A lone phenylalanine stands among the leucines and acidic side chains of the mostly helical surface we are looking at. It belongs to our target, a bacterial type II toxin of the RelE/ParE family.

Here is the target: MRTFVVINENIQTQLDKDIKSALFDEEVRLLIAFWKTEIEEIGFDDYLISDLAQSLDDHRLSKDRQGERSITLNPKGGRLIYKYFKGKVTVKVIKISPDHNYS

And here is our starting binder, a nanobody: EVQLVESGGGLVQAGGSLGLSCSASGLILRFLANGWYRQAPGKQREFVARIASDGKTDYADTVKGRFTISRDNAKNTVYLQMNSLKPEDTAVYYCSSSVTSRYRYWGQGTLVTVSS

Computed backbone of the complex, before any changes:
């Protein structure tokens, strides 16, 4: 099953700003591109049980973000928050935050 | 594009040492399990060494104590130091990186020949 990973332009623009402001290192672009590529290559179900998902501490969120998942982008607590839409076989990136305070 | 490129293979005398390296592009090795496999002529490819994303290592019994796997995360490179080499170690050595047990990337291989 081919999974699509969608990162809308407004999220990309905010990431670019955060990199220019040194809230993220440039390396985070490579990590996000790698993450997207691997999910699209192997599919979401296989990704969830992968060494990549485990290494990124991929986990479900709760409370006001129920249905969303988070991965860790750096030791400073940077996060990517996303949601998987099974019916569309699509991962949609919701937010890329330079710290773990993503509410 | 994913690419794993092995280097360091060659001809070495029995009892000698040889260091292999594997450089990665299109992959970020610190997030994956990385390993070395080898295939001697007429034999099946066999496991040699593995380093997990958390740094834990595992070795085939036939190489324990002689071979050491390591990873330099800054250089995105995995290494295999081979000491006390034996003619039985002659093989093509393949670098690998696995996303899951079923989904693995391979390099092209580097030949190691150990003469008696």
């Amino acid at each position: 099953m081919r999974t699509f990973v969608v990162i809308n332009e407004n999220i990309q623009t905010q990431l670019d700003k955060d990199i220019k402001s040194a809230l993220f290192d440039e390396e985070v672009r490579l990590l996000i591109a790698f993450w997207k590529t691997e999910i699209e290559e192997i599919g979401f179900d296989d990704y969830l049980i992968s060494d990549l998902a485990q290494s990124l501490d991929d986990h479900r969120l709760s409370k006001d973000r129920q249905g969303e998942r988070s991965i860790t982008l750096n030791p400073k607590g940077g996060r990517l928050i996303y949601k998987y839409f099974k019916g569309k076989v699509t991962v949609k990136v919701i937010k890329i935050s330079p710290d773990h305070n993503y509410s | 594009e994913v690419q794993l490129v092995e280097s360091g293979g060659g001809l070495v005398q029995a009892g000698g040492s040889l260091g292999l390296s594997c450089s990665a592009s299109g992959l970020i090795l610190r997030f994956l399990a990385n390993g070395w496999y080898r295939q001697a002529p007429g034999k099946q490819r066999e496991f040699v060494a593995r380093i997990a994303s958390d740094g834990k290592t595992d070795y085939a019994d036939t190489v324990k104590g002689r071979f050491t796997i390591s990873r330099d995360n800054a250089k995105n490179t995995v290494y295999l130091q081979m000491n006390s080499l034996k003619p039985e170690d002659t093989a093509v050595y393949y670098c690998s990186s696995s996303v899951t047990s079923r989904y693995r990337y391979w390099g092209q291989g580097t030949l190691v020949t150990v003469s008696s």

Every structure and change in binding I describe is a computational prediction, with no observation behind it. Mutations are always in the nanobody, and numbering runs sequentially along each chain, not by an antibody scheme.

We begin with p.Phe31Leu/p.Ala52Arg, and predicted affinity rises. The starting design has no reliable placement on the target, but now Leu31 in CDR1 nestles against the target's Phe34, Leu52, Ser55 and Leu56, its backbone hydrogen-bonding to Ser55. Arg52 in CDR2 makes no lasting contact. Leucine plausibly suits this greasy patch, though the pair shares the credit. We keep both.

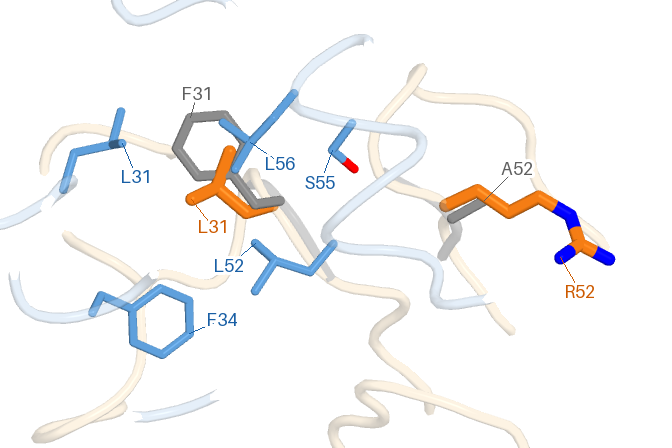
Here is p.Phe31Leu/p.Ala52Arg by the target's Phe34, Leu52, Ser55 and Leu56, with old side chains gray, new ones orange and target residues blue. Here and below, any dashes link polar atoms that lie close in one sampled model; the discussion ignores those that don't recur across predictions.

With p.Leu31Gly/p.Ser53Phe/p.Ser98Ala, predicted affinity falls sharply, and the model can no longer place the binder with confidence. Glycine removes the side chain that filled the hydrophobic patch, while phenylalanine removes the hydroxyl that bonded to the target's Ser55. Either could outweigh the change at CDR3's Ser98, which only grazed the target's Asp51.

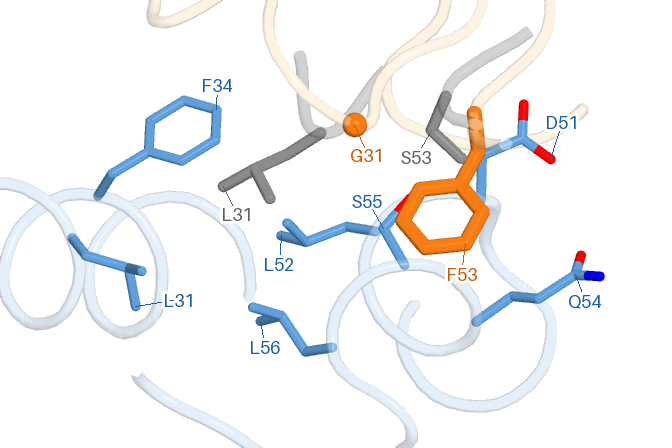
The p.Leu31Gly/p.Ser53Phe changes are overlaid on the earlier pose, near the target's Phe34, Leu52 and Ser55.

For p.Ser53Leu/p.Tyr103Asp, predicted affinity falls steeply against the best design so far, and no dependable pose emerges. Leucine cannot make serine's hydrogen bond to the target's Ser55. In CDR3, Tyr103 rested on the target's Ile42, and aspartate may be unwelcome among the glutamates nearby.

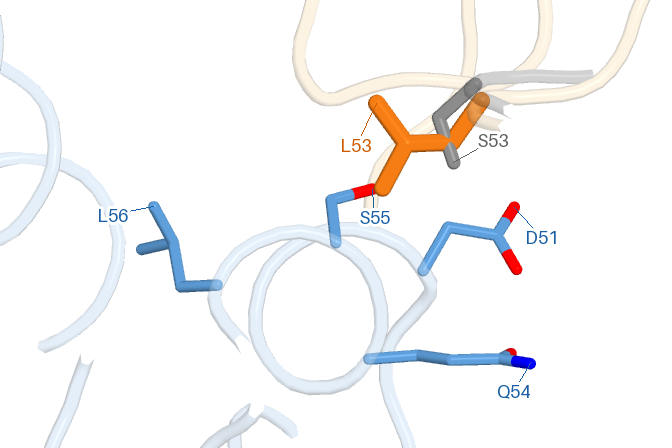
We see p.Ser53Leu superimposed on the earlier pose, beside the target's Asp51 and Ser55.

Next comes p.Tyr103Arg alone, and predicted affinity rises. Arginine retains the contact with the target's Ile42, adds packing against Glu38 and Glu41, and forms a salt bridge with Glu38. Its long stem and positive tip appear to suit this acidic stretch. The binder's Ile28 and Leu31 lose touch with the target's Phe34, although that leucine now meets the target's own Leu31. We carry the arginine forward.

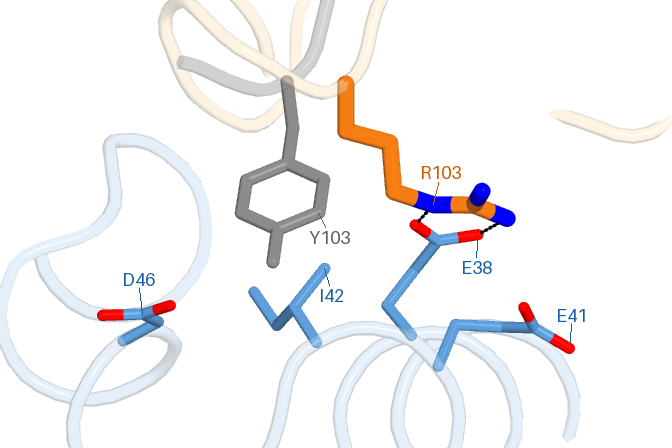
This view shows p.Tyr103Arg with the target's Glu38, Glu41 and Ile42.

The candidate p.Leu29Val/p.Ser53Thr brings a rise in predicted affinity. The binder's position 29, in CDR1, has no persistent contact before or after. Threonine trades serine's hydrogen bond for a light touch on the target's Asp51 and Ser55. The contacts do not explain the gain, but this becomes the best design so far.

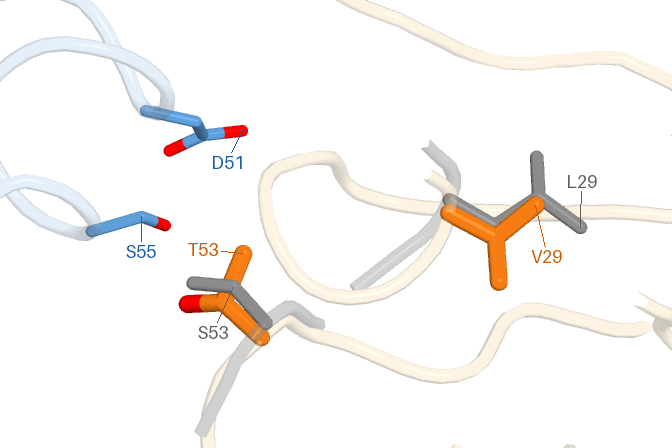
Here p.Leu29Val/p.Ser53Thr appears with the target's Asp51 and Ser55.

Try p.Thr53Val/p.Ser98Gly, and predicted affinity falls a long way, leaving the placement uncertain. Both original residues only brushed the target, around Asp51. Valine resembles threonine in shape but lacks its hydroxyl, so polarity may matter here; alternatively, glycine may loosen CDR3.

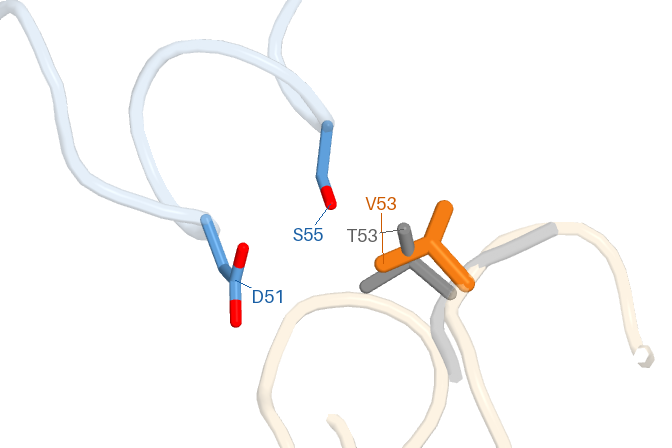
The earlier pose serves as the frame for p.Thr53Val, next to the target's Asp51 and Ser55.

Predicted affinity falls heavily with p.Arg30Asn/p.Ser98Gln/p.Arg103Trp, and no convincing complex forms. The binder's Arg30 had a salt bridge to the target's Glu27, and its Arg103 had one to Glu38. Removing both positive charges from an acidic interface is a likely cause, though we cannot exclude the glutamine.

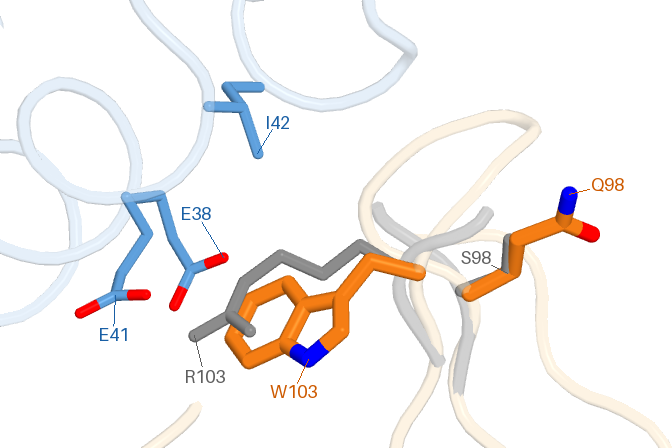
We see p.Ser98Gln/p.Arg103Trp set onto the earlier pose, with the target's Glu38, Glu41 and Ile42.

Now p.Leu32Val/p.Thr100Val, where predicted affinity falls substantially. In CDR1, Leu32 reached the target's Phe34 and Leu52, while the shorter valine reaches only Phe34. In CDR3, Val100 keeps threonine's contact with the target's Ser50 and adds Ile42, and neighboring binder residues gain contacts too. But the salt bridge to the target's Glu27 goes, as do backbone hydrogen bonds with its Ser55 and Asp51. The new contacts apparently cannot compensate.

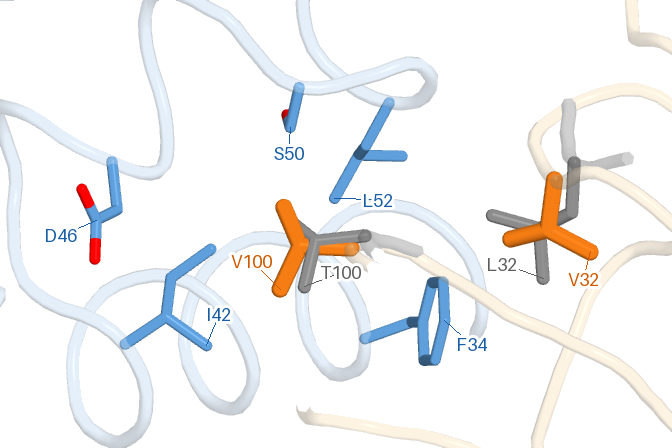
This is p.Leu32Val/p.Thr100Val among the target's Phe34, Ile42, Ser50 and Leu52.

The pairing p.Leu32Val/p.Arg104Glu gives a large fall in predicted affinity. Again valine misses the target's Leu52, and again the binder's Val99 loses its backbone bond to Asp51. The binder's Tyr105 also leaves the target's Phe34. Position 104 in CDR3 holds no stable contact either way, though its charge reversal could matter. The shared mutation casts suspicion on Val32 without isolating it.

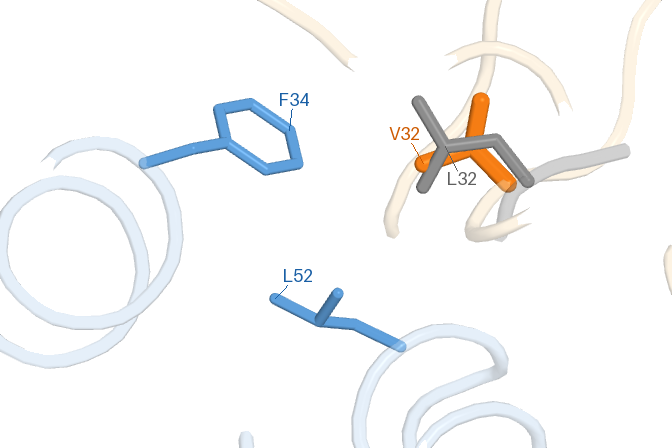
Here p.Leu32Val is drawn with the target's Phe34 and Leu52.

With p.Thr53Ser/p.Ser98Leu/p.Val99Thr, predicted affinity rises, and the pose shifts. The restored Ser53 hydrogen-bonds to the target's Ser55, while Leu98 makes no sustained contact. The binder's position 99 exchanges packing against the target's Glu38 and a backbone bond with Asp51 for contact with Phe34. The binder's Leu31 returns to Phe34, and its Thr100 gains the target's Leu52 and a backbone bond to Glu38.

There are costs: the binder's Leu27 leaves Phe34, its Arg30 loses the Glu27 salt bridge, and its Leu31 loses the backbone bond to Ser55. The new seating seems a better fit overall, and all three mutations go forward together.

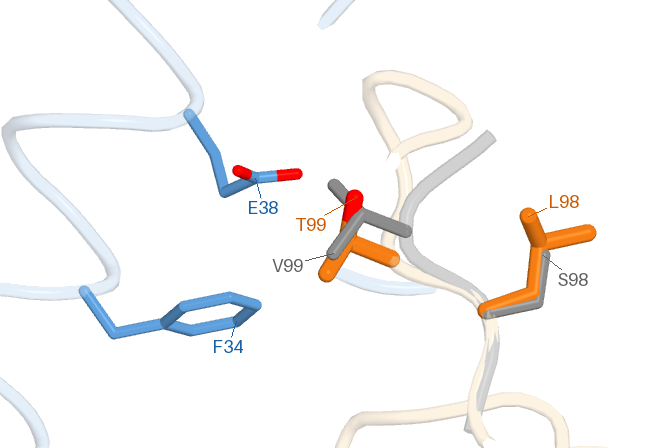
For p.Ser98Leu/p.Val99Thr, the old binder is overlaid on the new pose, by the target's Phe34 and Glu38.

We revisit p.Thr100Val, now alone, and predicted affinity rises. Valine preserves the backbone bond to the target's Glu38 and the contact with Leu52, and adds packing against Glu38 and Ser50. The binder's Arg30 also finds a hydrogen bond to the backbone of the target's Leu73. A methyl in place of a hydroxyl probably fits better in this pose; the earlier fall involved both another pose and Val32. This is now the best design so far.

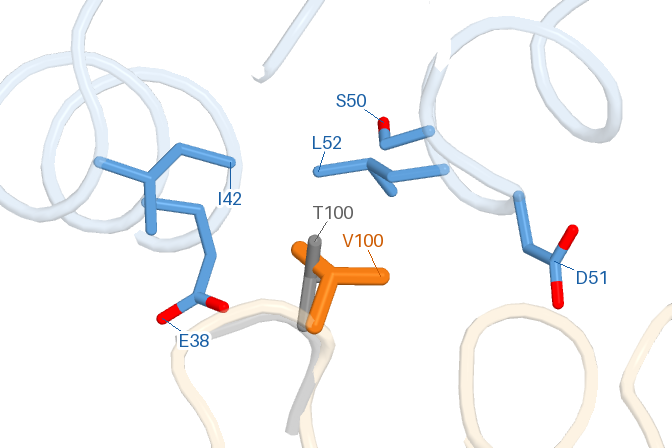
This close-up shows p.Thr100Val with the target's Glu38, Ser50 and Leu52.

For p.Leu32Phe, predicted affinity falls markedly. The ring keeps leucine's contact with the target's Phe34 and reaches Glu38, and the binder's Leu27 regains Phe34. However, the binder's Leu31 loses the target's Leu31 and Phe34, and its Thr99 loses Phe34 too. I infer that the bulkier ring displaces its neighbors.

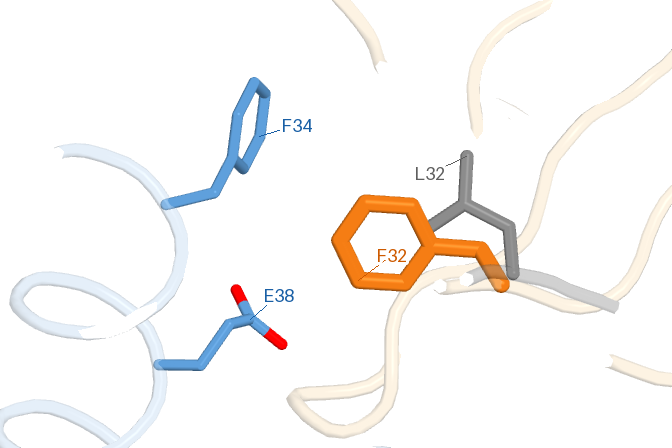
Here is p.Leu32Phe beside the target's Phe34 and Glu38.

The candidate p.Leu31Met/p.Ser53Leu/p.Ser101Ile sees predicted affinity fall far, with no trustworthy pose. It alters the leucine that nestled among the target's Leu31, Phe34, Leu52 and Leu56, and removes the hydroxyl bonded to Ser55. It also replaces CDR3's Ser101, which lay against the target's Glu41 and hydrogen-bonded to Glu38 through both backbone and side chain. Any of these could be responsible.

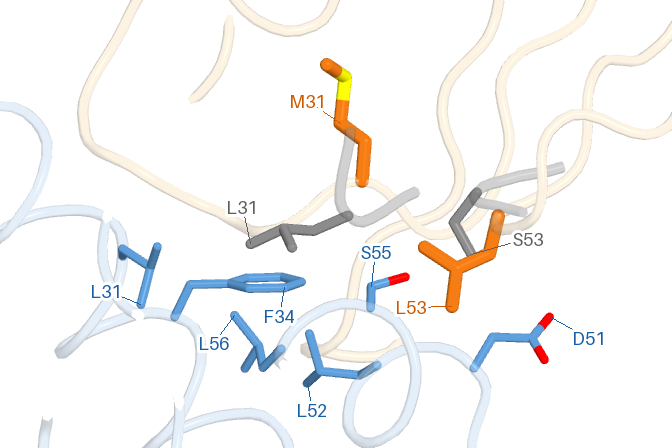
We see p.Leu31Met/p.Ser53Leu mapped onto the earlier pose, near the target's Phe34, Leu52, Ser55 and Leu56.

Take p.Leu27Trp/p.Ser53Asp: predicted affinity falls sharply, and the docking becomes uncertain. In CDR1, Leu27 only skimmed the target's Leu30, and tryptophan may be too large there. Aspartate replaces the serine bonded to the target's Ser55 and brings a negative charge near Asp51, which could repel it.

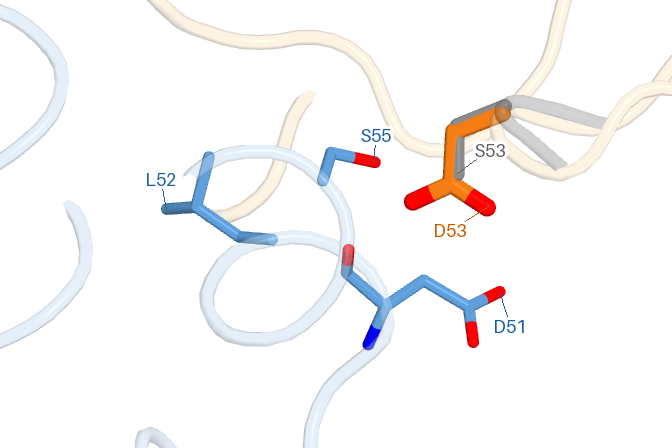
The p.Ser53Asp change is placed on the earlier pose, with the target's Asp51, Leu52 and Ser55.

A steep fall in predicted affinity follows p.Leu27Lys/p.Leu32His/p.Arg103Asp, and the model settles on no pose. Polar side chains replace the leucines that touched the target's Leu30 and Phe34. The binder's Arg103, by now paired with the target's Glu41, becomes an acid, plausibly turning attraction into repulsion.

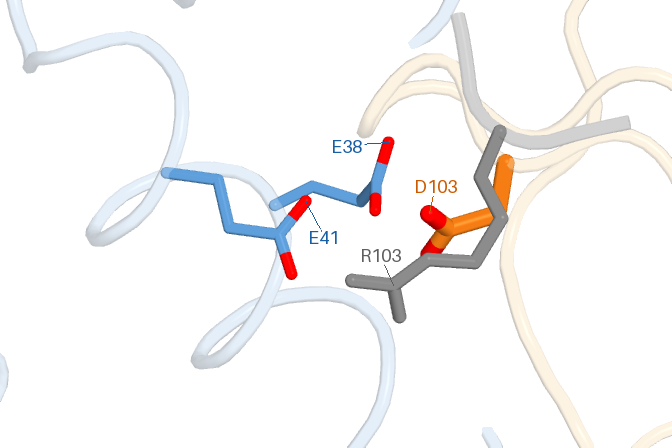
Here p.Arg103Asp is superimposed on the earlier pose, by the target's Glu38 and Glu41.

With p.Gly26Tyr/p.Arg52His, predicted affinity falls greatly, and the binder's placement is unresolved. Gly26 in CDR1 sat just within reach of the target's Leu30, where tyrosine might crowd the interface. The binder's Arg52, initially without a partner, now has a salt bridge to the target's Asp51, which a shorter, mostly neutral histidine is unlikely to sustain.

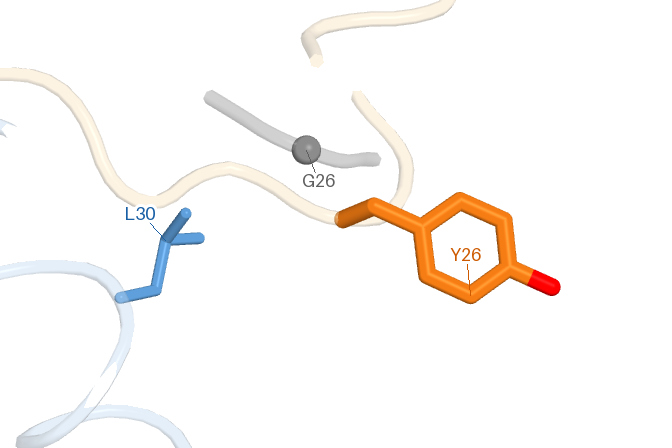
This is p.Gly26Tyr overlaid on the earlier pose, near the target's Leu30.

For p.Asp54Asn, predicted affinity is essentially unchanged. Neither side chain at this CDR2 position engages the target consistently, which may be why the lost charge matters little. We keep the aspartate.

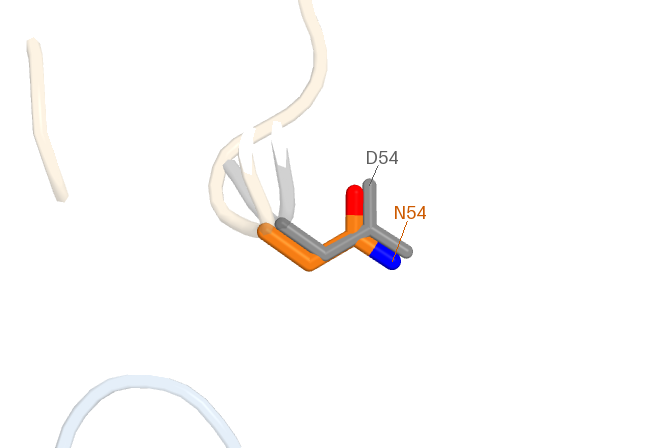
We see p.Asp54Asn, with no target residue close enough to draw.

The overall best is therefore the candidate that gained Val100 on its own. It carries p.Leu29Val/p.Phe31Leu/p.Ala52Arg/p.Ser98Leu/p.Val99Thr/p.Thr100Val/p.Tyr103Arg, its interface is confidently modelled, and its predicted affinity is far above that of the start.

Its sequence is: EVQLVESGGGLVQAGGSLGLSCSASGLIVRLLANGWYRQAPGKQREFVARIRSDGKTDYADTVKGRFTISRDNAKNTVYLQMNSLKPEDTAVYYCSSLTVSRRRYWGQGTLVTVSS

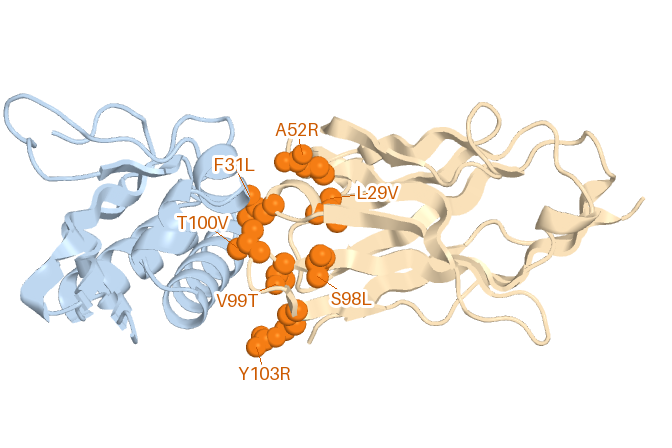
The whole final complex has the target in pale blue, the binder in pale orange, and side chains that differ from the start as orange spheres.

So what does this target want? The predictions favor medium-sized aliphatic side chains on its hydrophobic center. The binder's Ile28 covers the target's Glu27, Leu30 and Leu31; its Leu31 and Leu32 meet Phe34; and its Leu31 and Val100 share the target's Leu52.

Around that center, they favor arginines and small hydroxyl-bearing residues. The binder's Arg52 pairs with the target's Asp51, Arg103 with Glu41, and Arg30 with the backbone of Leu73. Its Thr99 touches Phe34 and joins Ser101 and the Val100 backbone in hydrogen-bonding to the target's Glu38. At binder position 53, serine bonds to the target's Ser55, and threonine is also accommodated.

The clearest thing to avoid is phenylalanine at binder position 32. Less certainly, since they come only in combinations, the predictions disfavor shortening that leucine, replacing the binder's Leu31, putting a hydrophobic or acidic residue at 53, and giving up the arginines that face the target's acids.